Side-chain requirements for a minibinder against a Penicillium ricin B lectin domain

A protein surface that mixes acidic side chains, exposed backbone and small nonpolar patches poses an awkward chemical problem. A partner must displace water from the nonpolar groups while compensating the polar groups that it covers along with them. The site considered here, formed largely by loops and short stretches of strand in a ricin B lectin domain-containing protein from Penicillium, is such a surface.

The target sequence is: MKSFLTLTALAALCNSAYCFREGTYQIGSARLEYTKVLTEVPGQEDLVFKTVTGHPGQIWDFTLTDEEDYFLVTNTLGAYIDCPALDSLCTAGEDPTSYRLEIVADNTYELVANGTGYFLRLADDNKLKLAGYGPGPEQEFILTEASEA

The starting binder, a helical protein of 68 residues, is: MTEDDRKYFEESARRALRKFGTQVENNEEMRRYMMERVDAYADEMGMSDEEAAELFRDLERIVREMAQ

Modelled complex:
Amino acid sequence: MKSFLTLTALAALCNSAYCFREGTYQIGSARLEYTKVLTEVPGQEDLVFKTVTGHPGQIWDFTLTDEEDYFLVTNTLGAYIDCPALDSLCTAGEDPTSYRLEIVADNTYELVANGTGYFLRLADDNKLKLAGYGPGPEQEFILTEASEA
Amino acid sequence: MTEDDRKYFEESARRALRKFGTQVENNEEMRRYMMERVDAYADEMGMSDEEAAELFRDLERIVREMAQ
């Protein structure tokens, strides 16, 4: 298919074997291993890493945007990852947000908020925040393709 | 319905209209999305199927009011 140009052609120009594909994913934390994934809990604003259950708030759709390397990220419950300020907690937001994925290891990425240069980072109480660059497992996310769509 | 329930369903209605527009009639994708939102909330709150059905009707009403 010739319209693979955005990902397939970029993946072909990418020097990494781990070029990322559009799709649905669970978002784990390298600090918390594979057992906890980013979750929107119905009725709660703060996003939190919780034990994997297949809950629709744990299933995130990554769609390419018009900006190369940036993905719109939204879950099945219709939330975006909303991080209003540096060092504040991220919430299940209604405003579209996009993130640039930077590979750091097999299936493991840093997520950079569009327009800010700041990174998603594991916060206290298994929550999520926006932070300045600080390499380490708290800033590294394991993107596991969801098998059901 | 409780204050927390209403807050969630007003949020759900806003998300549905943003995602699917105001074409509420014959919009199977919007209906499936609304059902998903209701089911997720009902599971979280430990609600019965009967309570979930009531909540779905409430969500439909709110969506129609907002779509005007």
């Amino acid at each position: 298919m010739k319209s693979f140009l955005t990902l397939t052609a970029l993946a072909a120009l990418c020097n990494s074997a781990y070029c990322f594909r559009e799709g649905t994913y669970q978002i784990g934390s390298a600090r918390l291993e594979y057992t906890k994934v980013l979750t929107e809990v119905p009725g709660q604003e703060d996003l939190v890493f919780k034990t994997v259950t297949g809950h629709p708030g744990q299933i995130w759709d990554f769609t390419l945007t018009d900006e190369e390397d940036y993905f719109l990220v939204t879950n099945t419950l219709g939330a975006y990852i909303d991080c209003p300020a540096l060092d504040s907690l991220c919430t299940a937001g209604e405003d579209p947000t996009s993130y640039r994925l930077e590979i750091v290891a097999d299936n493991t990425y840093e997520l950079v908020a569009n327009g800010t240069g700041y990174f998603l980072r594991l916060a206290d109480d298994n929550k999520l925040k926006l932070a300045g660059y600080g390499p380490g497992p708290e800033q590294e996310f394991i993107l596991t393709e969801a098998s059901e769509a | 319905m409780t204050e927390d329930d209403r807050k969630y369903f007003e949020e759900s209605a806003r998300r549905a209209l943003r995602k699917f527009g105001t074409q509420v009639e014959n919009n199977e994708e919007m209906r499936r999305y609304m059902m998903e939102r209701v089911d997720a909330y009902a599971d979280e709150m430990g609600m019965s199927d009967e309570e979930a059905a009531e909540l779905f009707r409430d969500l439909e009403r709110i969506v129609r009011e907002m779509a005007q």

No experiment stands behind the structures or binding outcomes described here; all are computed predictions. The binder's first two helices face a site where target residues E40, E45 and E94 supply negative charge, and V41, P42, P56 and L77 supply nonpolar surface. Each design applies one or more swaps to the baseline, meaning the best sequence up to that point, and is compared with it.

(1) Predicted binding strength for the K7E variant is lower than for the baseline. In helix 1, binder K7 forms a salt bridge with target E45. The variant cannot be placed reliably on the target, but reversing the charge would plausibly turn that attraction into repulsion. K7 is retained.

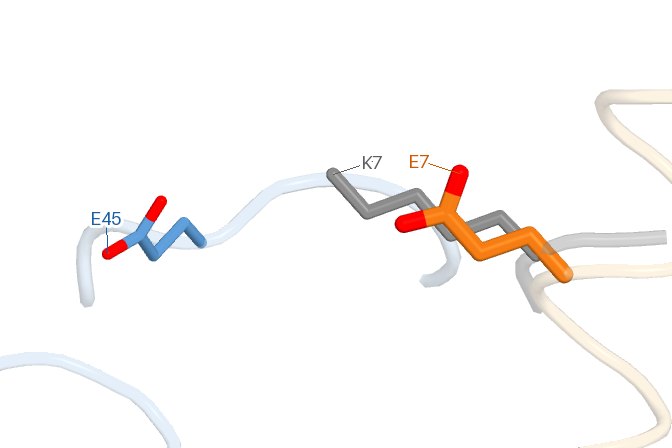
K7E near target E45, with the old side chain in gray, the new one in orange and the target in blue. The close-ups each come from a single predicted structure, whose polar contacts are dashed; some don't hold up in repeat predictions, and the text doesn't count them.

(2) The sequence containing R15N is predicted to bind the target far more loosely. From helix 1, binder R15 pairs with target E40, hydrogen-bonds to the backbone of L77 and lies against G78, A79 and E94. No dependable complex emerges for the variant. Asparagine is short and uncharged, and probably cannot replace either the reach or the charge of arginine, so the swap is dropped.

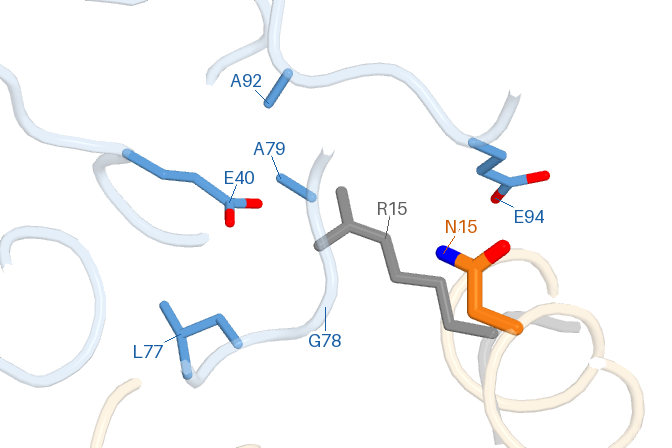
R15N superimposed on the baseline pose, with target E40, L77, G78, A79, A92 and E94.

(3) Y33F is evaluated for its effect on binding, and the prediction is strongly favorable. Binder Y33, in helix 2, rests on target L77 and G78 and hydrogen-bonds to the L77 backbone. Phenylalanine preserves the packing without that bond; elsewhere, target E94 loses its packing with binder R15 and its salt bridge with binder R18. A gain despite these losses suggests that the hydroxyl costs more to strip of water than its hydrogen bond repays. Y33F enters the baseline.

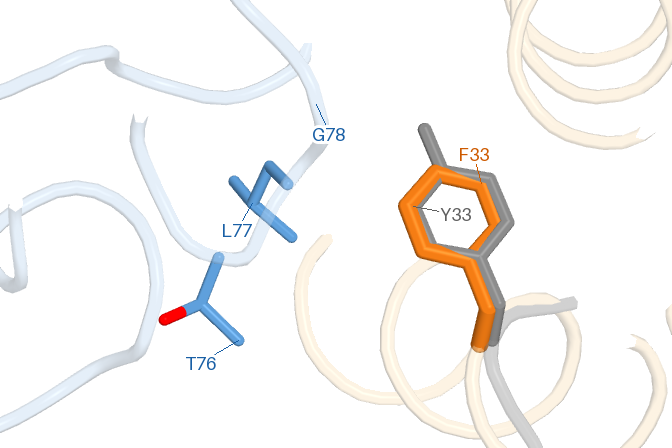
Y33F beside target T76, L77 and G78.

(4) Computed binding strength for the Y8I/R37K/Y41F variant is far lower than for the baseline. Binder Y8 in helix 1 and Y41 in helix 2 both lie against target P42, while binder R37 in helix 2 pairs with target E40 and both packs against L77 and bonds to its backbone. Aromatic rings stack well on proline, so disturbing the tyrosines may matter. The variant's placement is uncertain, however, and no single swap can be blamed. None is kept.

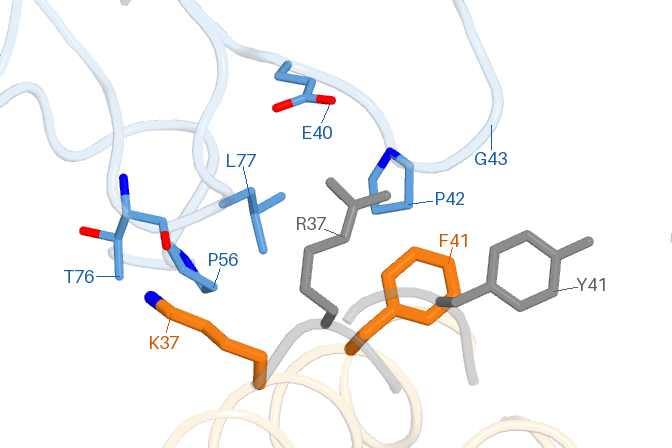
Y41F and R37K overlaid on the baseline pose, with target residues including E40, P42 and L77.

(5) The sequence containing F33A is expected to bind much more weakly. Alanine removes the helix 2 ring that covers target L77 and G78, and the model no longer settles on a clear binding mode. Read alongside Y33F, this suggests that the position benefits from nonpolar bulk, which a methyl group cannot supply. F33 stays.

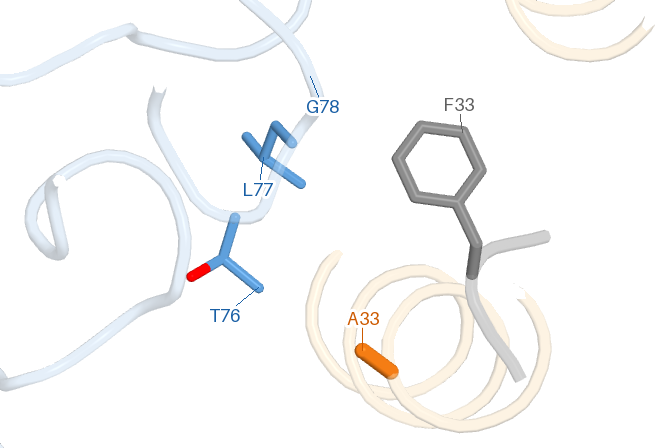
F33A placed on the baseline pose, next to target T76, L77 and G78.

(6) For F9A, the predicted effect on binding is strongly unfavorable. Binder F9, in helix 1, has no persistent contact with the target, and the variant yields no trustworthy complex, so contacts do not explain the loss. An indirect effect on the binder's helices is possible, though it may be particular to this surrounding sequence. The baseline is unchanged.

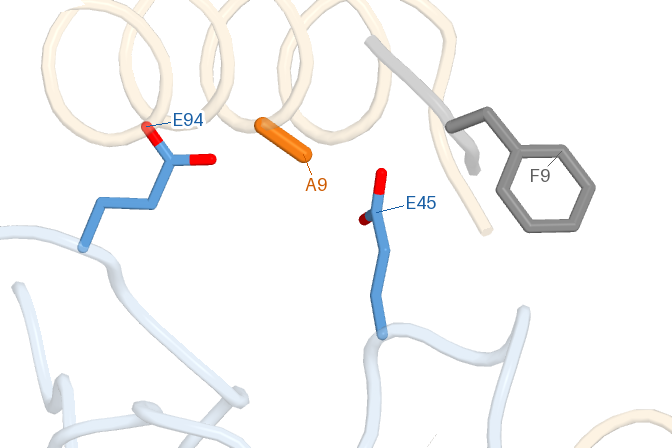
F9A superimposed on the baseline pose, with target E45 and E94.

(7) Modelled binding strength for the E11T/N26G/M35Q variant is higher than for the baseline. Binder E11, in helix 1, holds a negative charge near target E40 and E94, whereas the neutral threonine only grazes E94. That target residue now forms salt bridges with binder R15 and R18 and regains its packing with R15, while losing its bridge with binder R14. Binder positions 26, in a loop, and 35, in helix 2, make no lasting target contact before or after. Relief of charge repulsion is the likeliest reading, although E11T is not tested alone. All three swaps are carried forward.

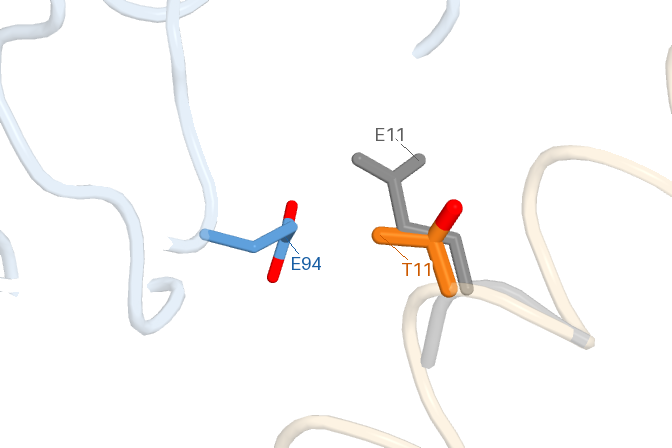
E11T beside target E94.

(8) The sequence containing A40S/Y41R/M45H is predicted to hold the target far less tightly. All three swaps lie in helix 2. Serine keeps the contact of binder A40 with target L77, but arginine only brushes target P42 and G43, where binder Y41 sits against P42. Histidine loses the marginal contact of binder M45 with that proline, and binder E44 also leaves target V41 and P42. Weaker packing along this target loop probably contributes, though the swaps cannot be separated. The set is discarded.

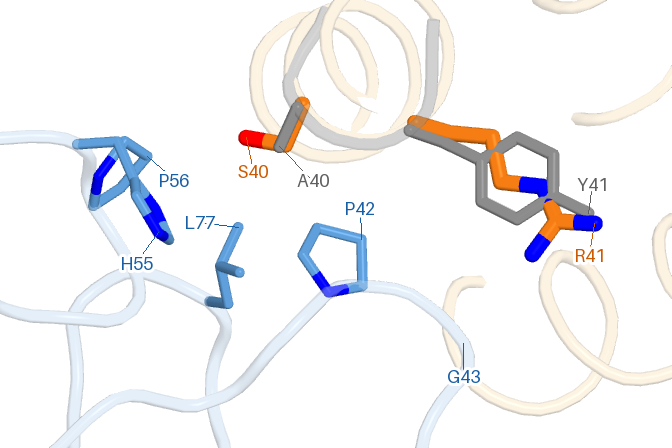
A40S and Y41R with target P42, G43, H55, P56 and L77.

(9) Y8H is assessed for its effect on binding, and the computed verdict is strongly unfavorable. The helix 1 tyrosine lies against target P42, while the histidine variant has no well-defined position on the target. A smaller, more polar ring is presumably a poorer partner for proline. This would also fit design 4, which removes the same tyrosine among other changes. Y8 remains.

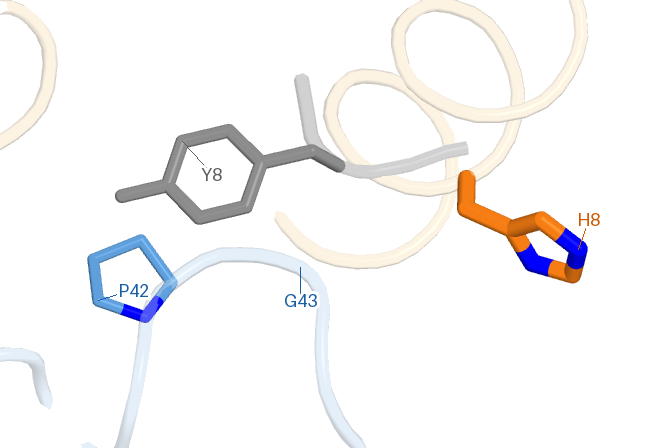
Y8H overlaid on the baseline pose, near target P42 and G43.

(10) Predicted binding strength for the E36I variant exceeds that of the baseline. At this helix 2 position, both glutamate and isoleucine rest against target P56 and T76. Isoleucine probably suits the proline ring and threonine methyl group better because it covers them without drawing a charge out of water. The gain comes even though binder A40 loses its contact with target L77, and E36I joins the baseline.

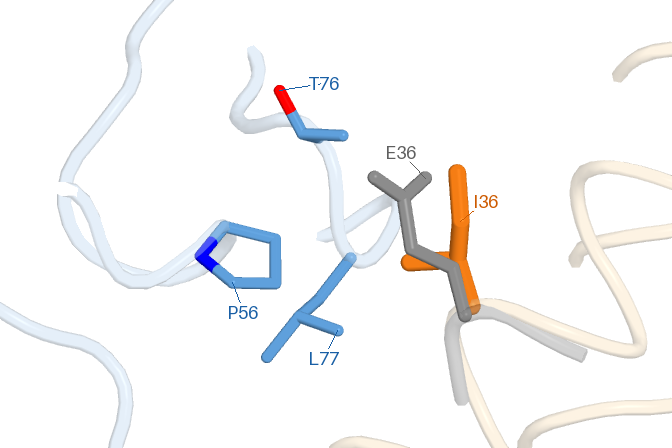
E36I with target P56, T76 and L77.

(11) The sequence containing F9A/R37A/D58N is modelled as binding about as tightly as the baseline. Binder R37 gives up its salt bridge with target E40 and its hydrogen bond to the L77 backbone, leaving an alanine that scarcely reaches L77. Binder positions 9 and 58, the latter in helix 3, have no stable target contact in either form. R37 thus appears less essential than its contacts imply. F9A, so costly in design 6, is tolerated here; the newer baseline or the accompanying swaps may compensate, but the contacts do not show how. These swaps are not adopted.

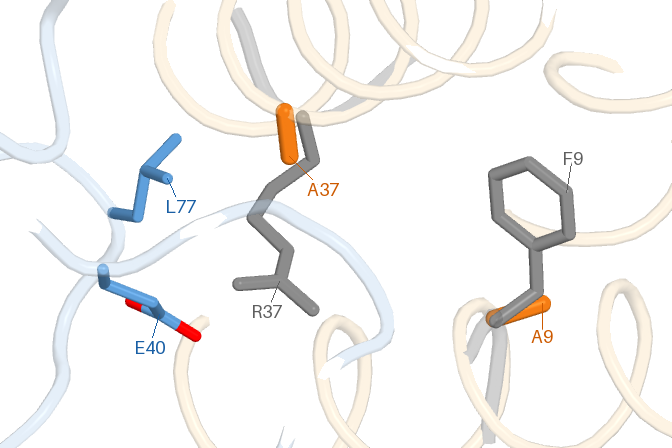
R37A and F9A, shown with target E40 and L77.

(12) For R15V, the expected effect on binding is unfavorable. In this baseline, binder R15 bridges target E40 and E94 as well as bonding to the L77 backbone and lying across G78 and A79. Valine makes only glancing contact with G78 and E94. Binder R18 also loses its bond to the target G78 backbone and its bridge to E94, while binder T11 gains packing and R14 a salt bridge with E94. As with asparagine, a short neutral side chain seems unable to stand in for arginine, and R15 is kept.

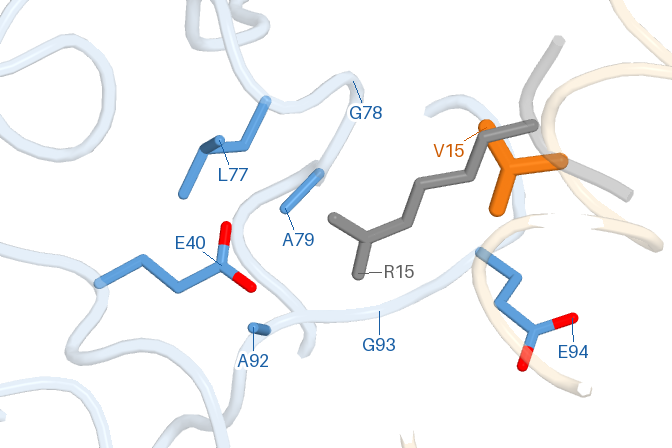
R15V among target E40, L77, G78, A79, A92, G93 and E94.

(13) Computed binding strength for the L17I variant is roughly level with the baseline. Neither side chain at this helix 1 position engages the target consistently, so exchanging one nonpolar isomer for another probably leaves the interface undisturbed. The baseline keeps L17.

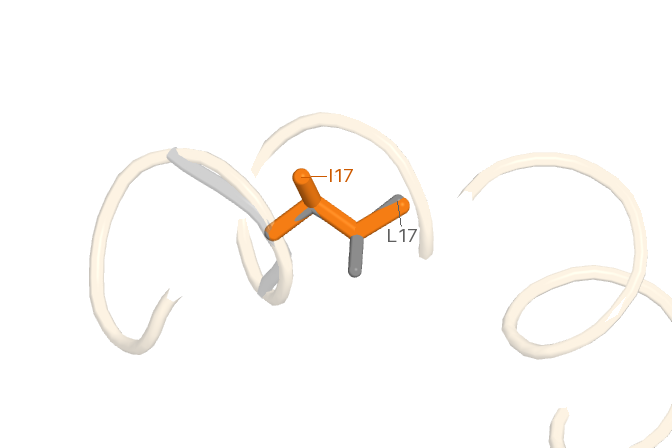
L17I, with no target residue near enough to be drawn.

(14) The sequence containing R18M/F33V/E44N is predicted to bind far more loosely. Binder R18, in helix 1, hydrogen-bonds to the backbone of target G78 and E94, pairs with the E94 carboxylate and leans on Y80. In helix 2, binder F33 covers target L77 and G78, and binder E44 lies against target V41 and P42. The variant's contacts cannot be assigned with confidence. Methionine lacks arginine's charge and hydrogen-bond donors, and valine is much smaller than phenylalanine, so several causes are plausible. No swap is retained.

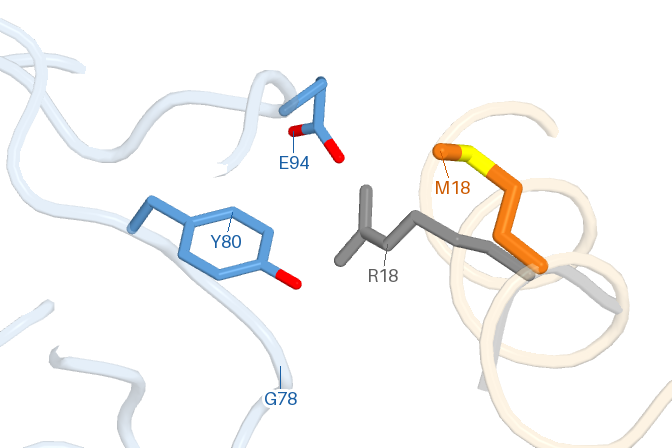
R18M placed on the baseline pose, with target G78, Y80 and E94.

(15) R18Q/I36L/E44D is evaluated for its effect on binding, and the prediction is strongly unfavorable. Of the contacts made by binder R18, glutamine preserves only the hydrogen bond to the target E94 backbone. Binder L36 still meets target P56 and T76 and adds L77, while the shorter D44 keeps target P42 but loses V41. Binder R15 also loses its salt bridge with target E94 as R14 gains one. Erosion of the arginine network is a reasonable explanation, but R18Q is not isolated. The baseline stands.

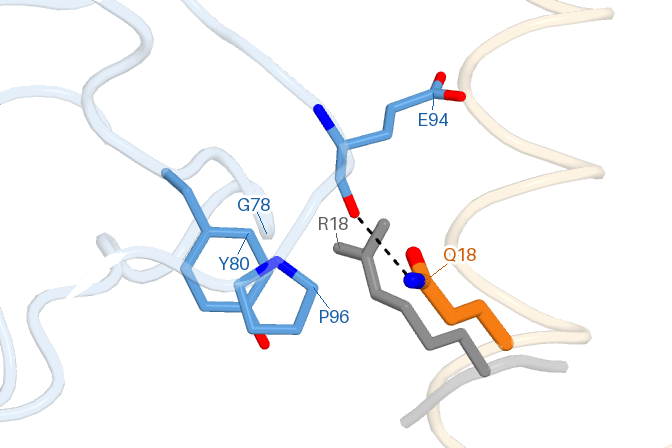
R18Q with target G78, Y80, E94 and P96.

(16) Modelled binding strength for the E44V variant is about equal to that of the baseline. Valine at this helix 2 position maintains contact with target P42 but not with V41. Apparently neither the carboxylate nor the V41 contact is essential. The swap is not carried forward.

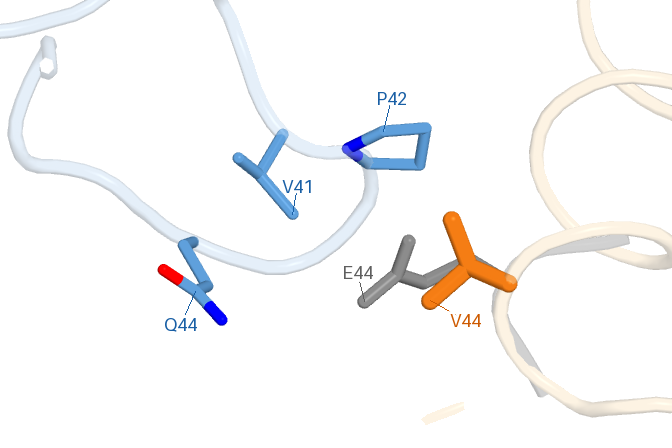
E44V beside target V41, P42 and Q44.

The best sequence overall is that of design 10, which carries E11T/N26G/Y33F/M35Q/E36I. Its interface is modelled with confidence, and its predicted binding is far stronger than that of the starting binder.

Its sequence is: MTEDDRKYFETSARRALRKFGTQVEGNEEMRRFMQIRVDAYADEMGMSDEEAAELFRDLERIVREMAQ

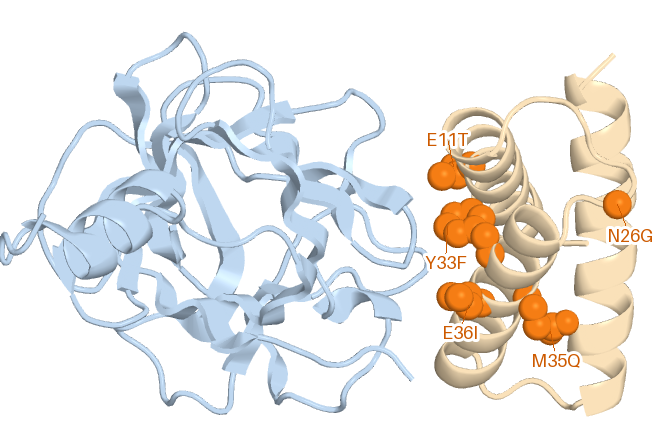
The whole final complex, with the target in pale blue, the binder in pale orange and the side chains that differ from the start as orange spheres.

Taken together, the predictions favor a binder that offers positive charge from helix 1 and nonpolar surface from helix 2. Binder position 15 is best served by arginine, which spans target E40 and E94 and reaches the L77 backbone, and position 7 by lysine opposite target E45. Arginine at binder position 18 and a neutral residue at 11 also appear favorable, although the evidence for both comes from combined swaps. For packing, the predictions prefer phenylalanine at binder position 33 over target L77 and G78, isoleucine at 36 against target P56 and T76, and tyrosine at 8, and probably at 41, against target P42.

Binder positions 17 and 44 tolerate the single swaps tried, and R37 can be replaced in at least one combination, whereas removing F9 is risky despite its lack of steady target contact. The predictions argue against acidic side chains facing the target's glutamates, short neutral replacements for binder R15, a hydroxyl or a very small side chain at position 33, and a smaller, more polar ring at position 8.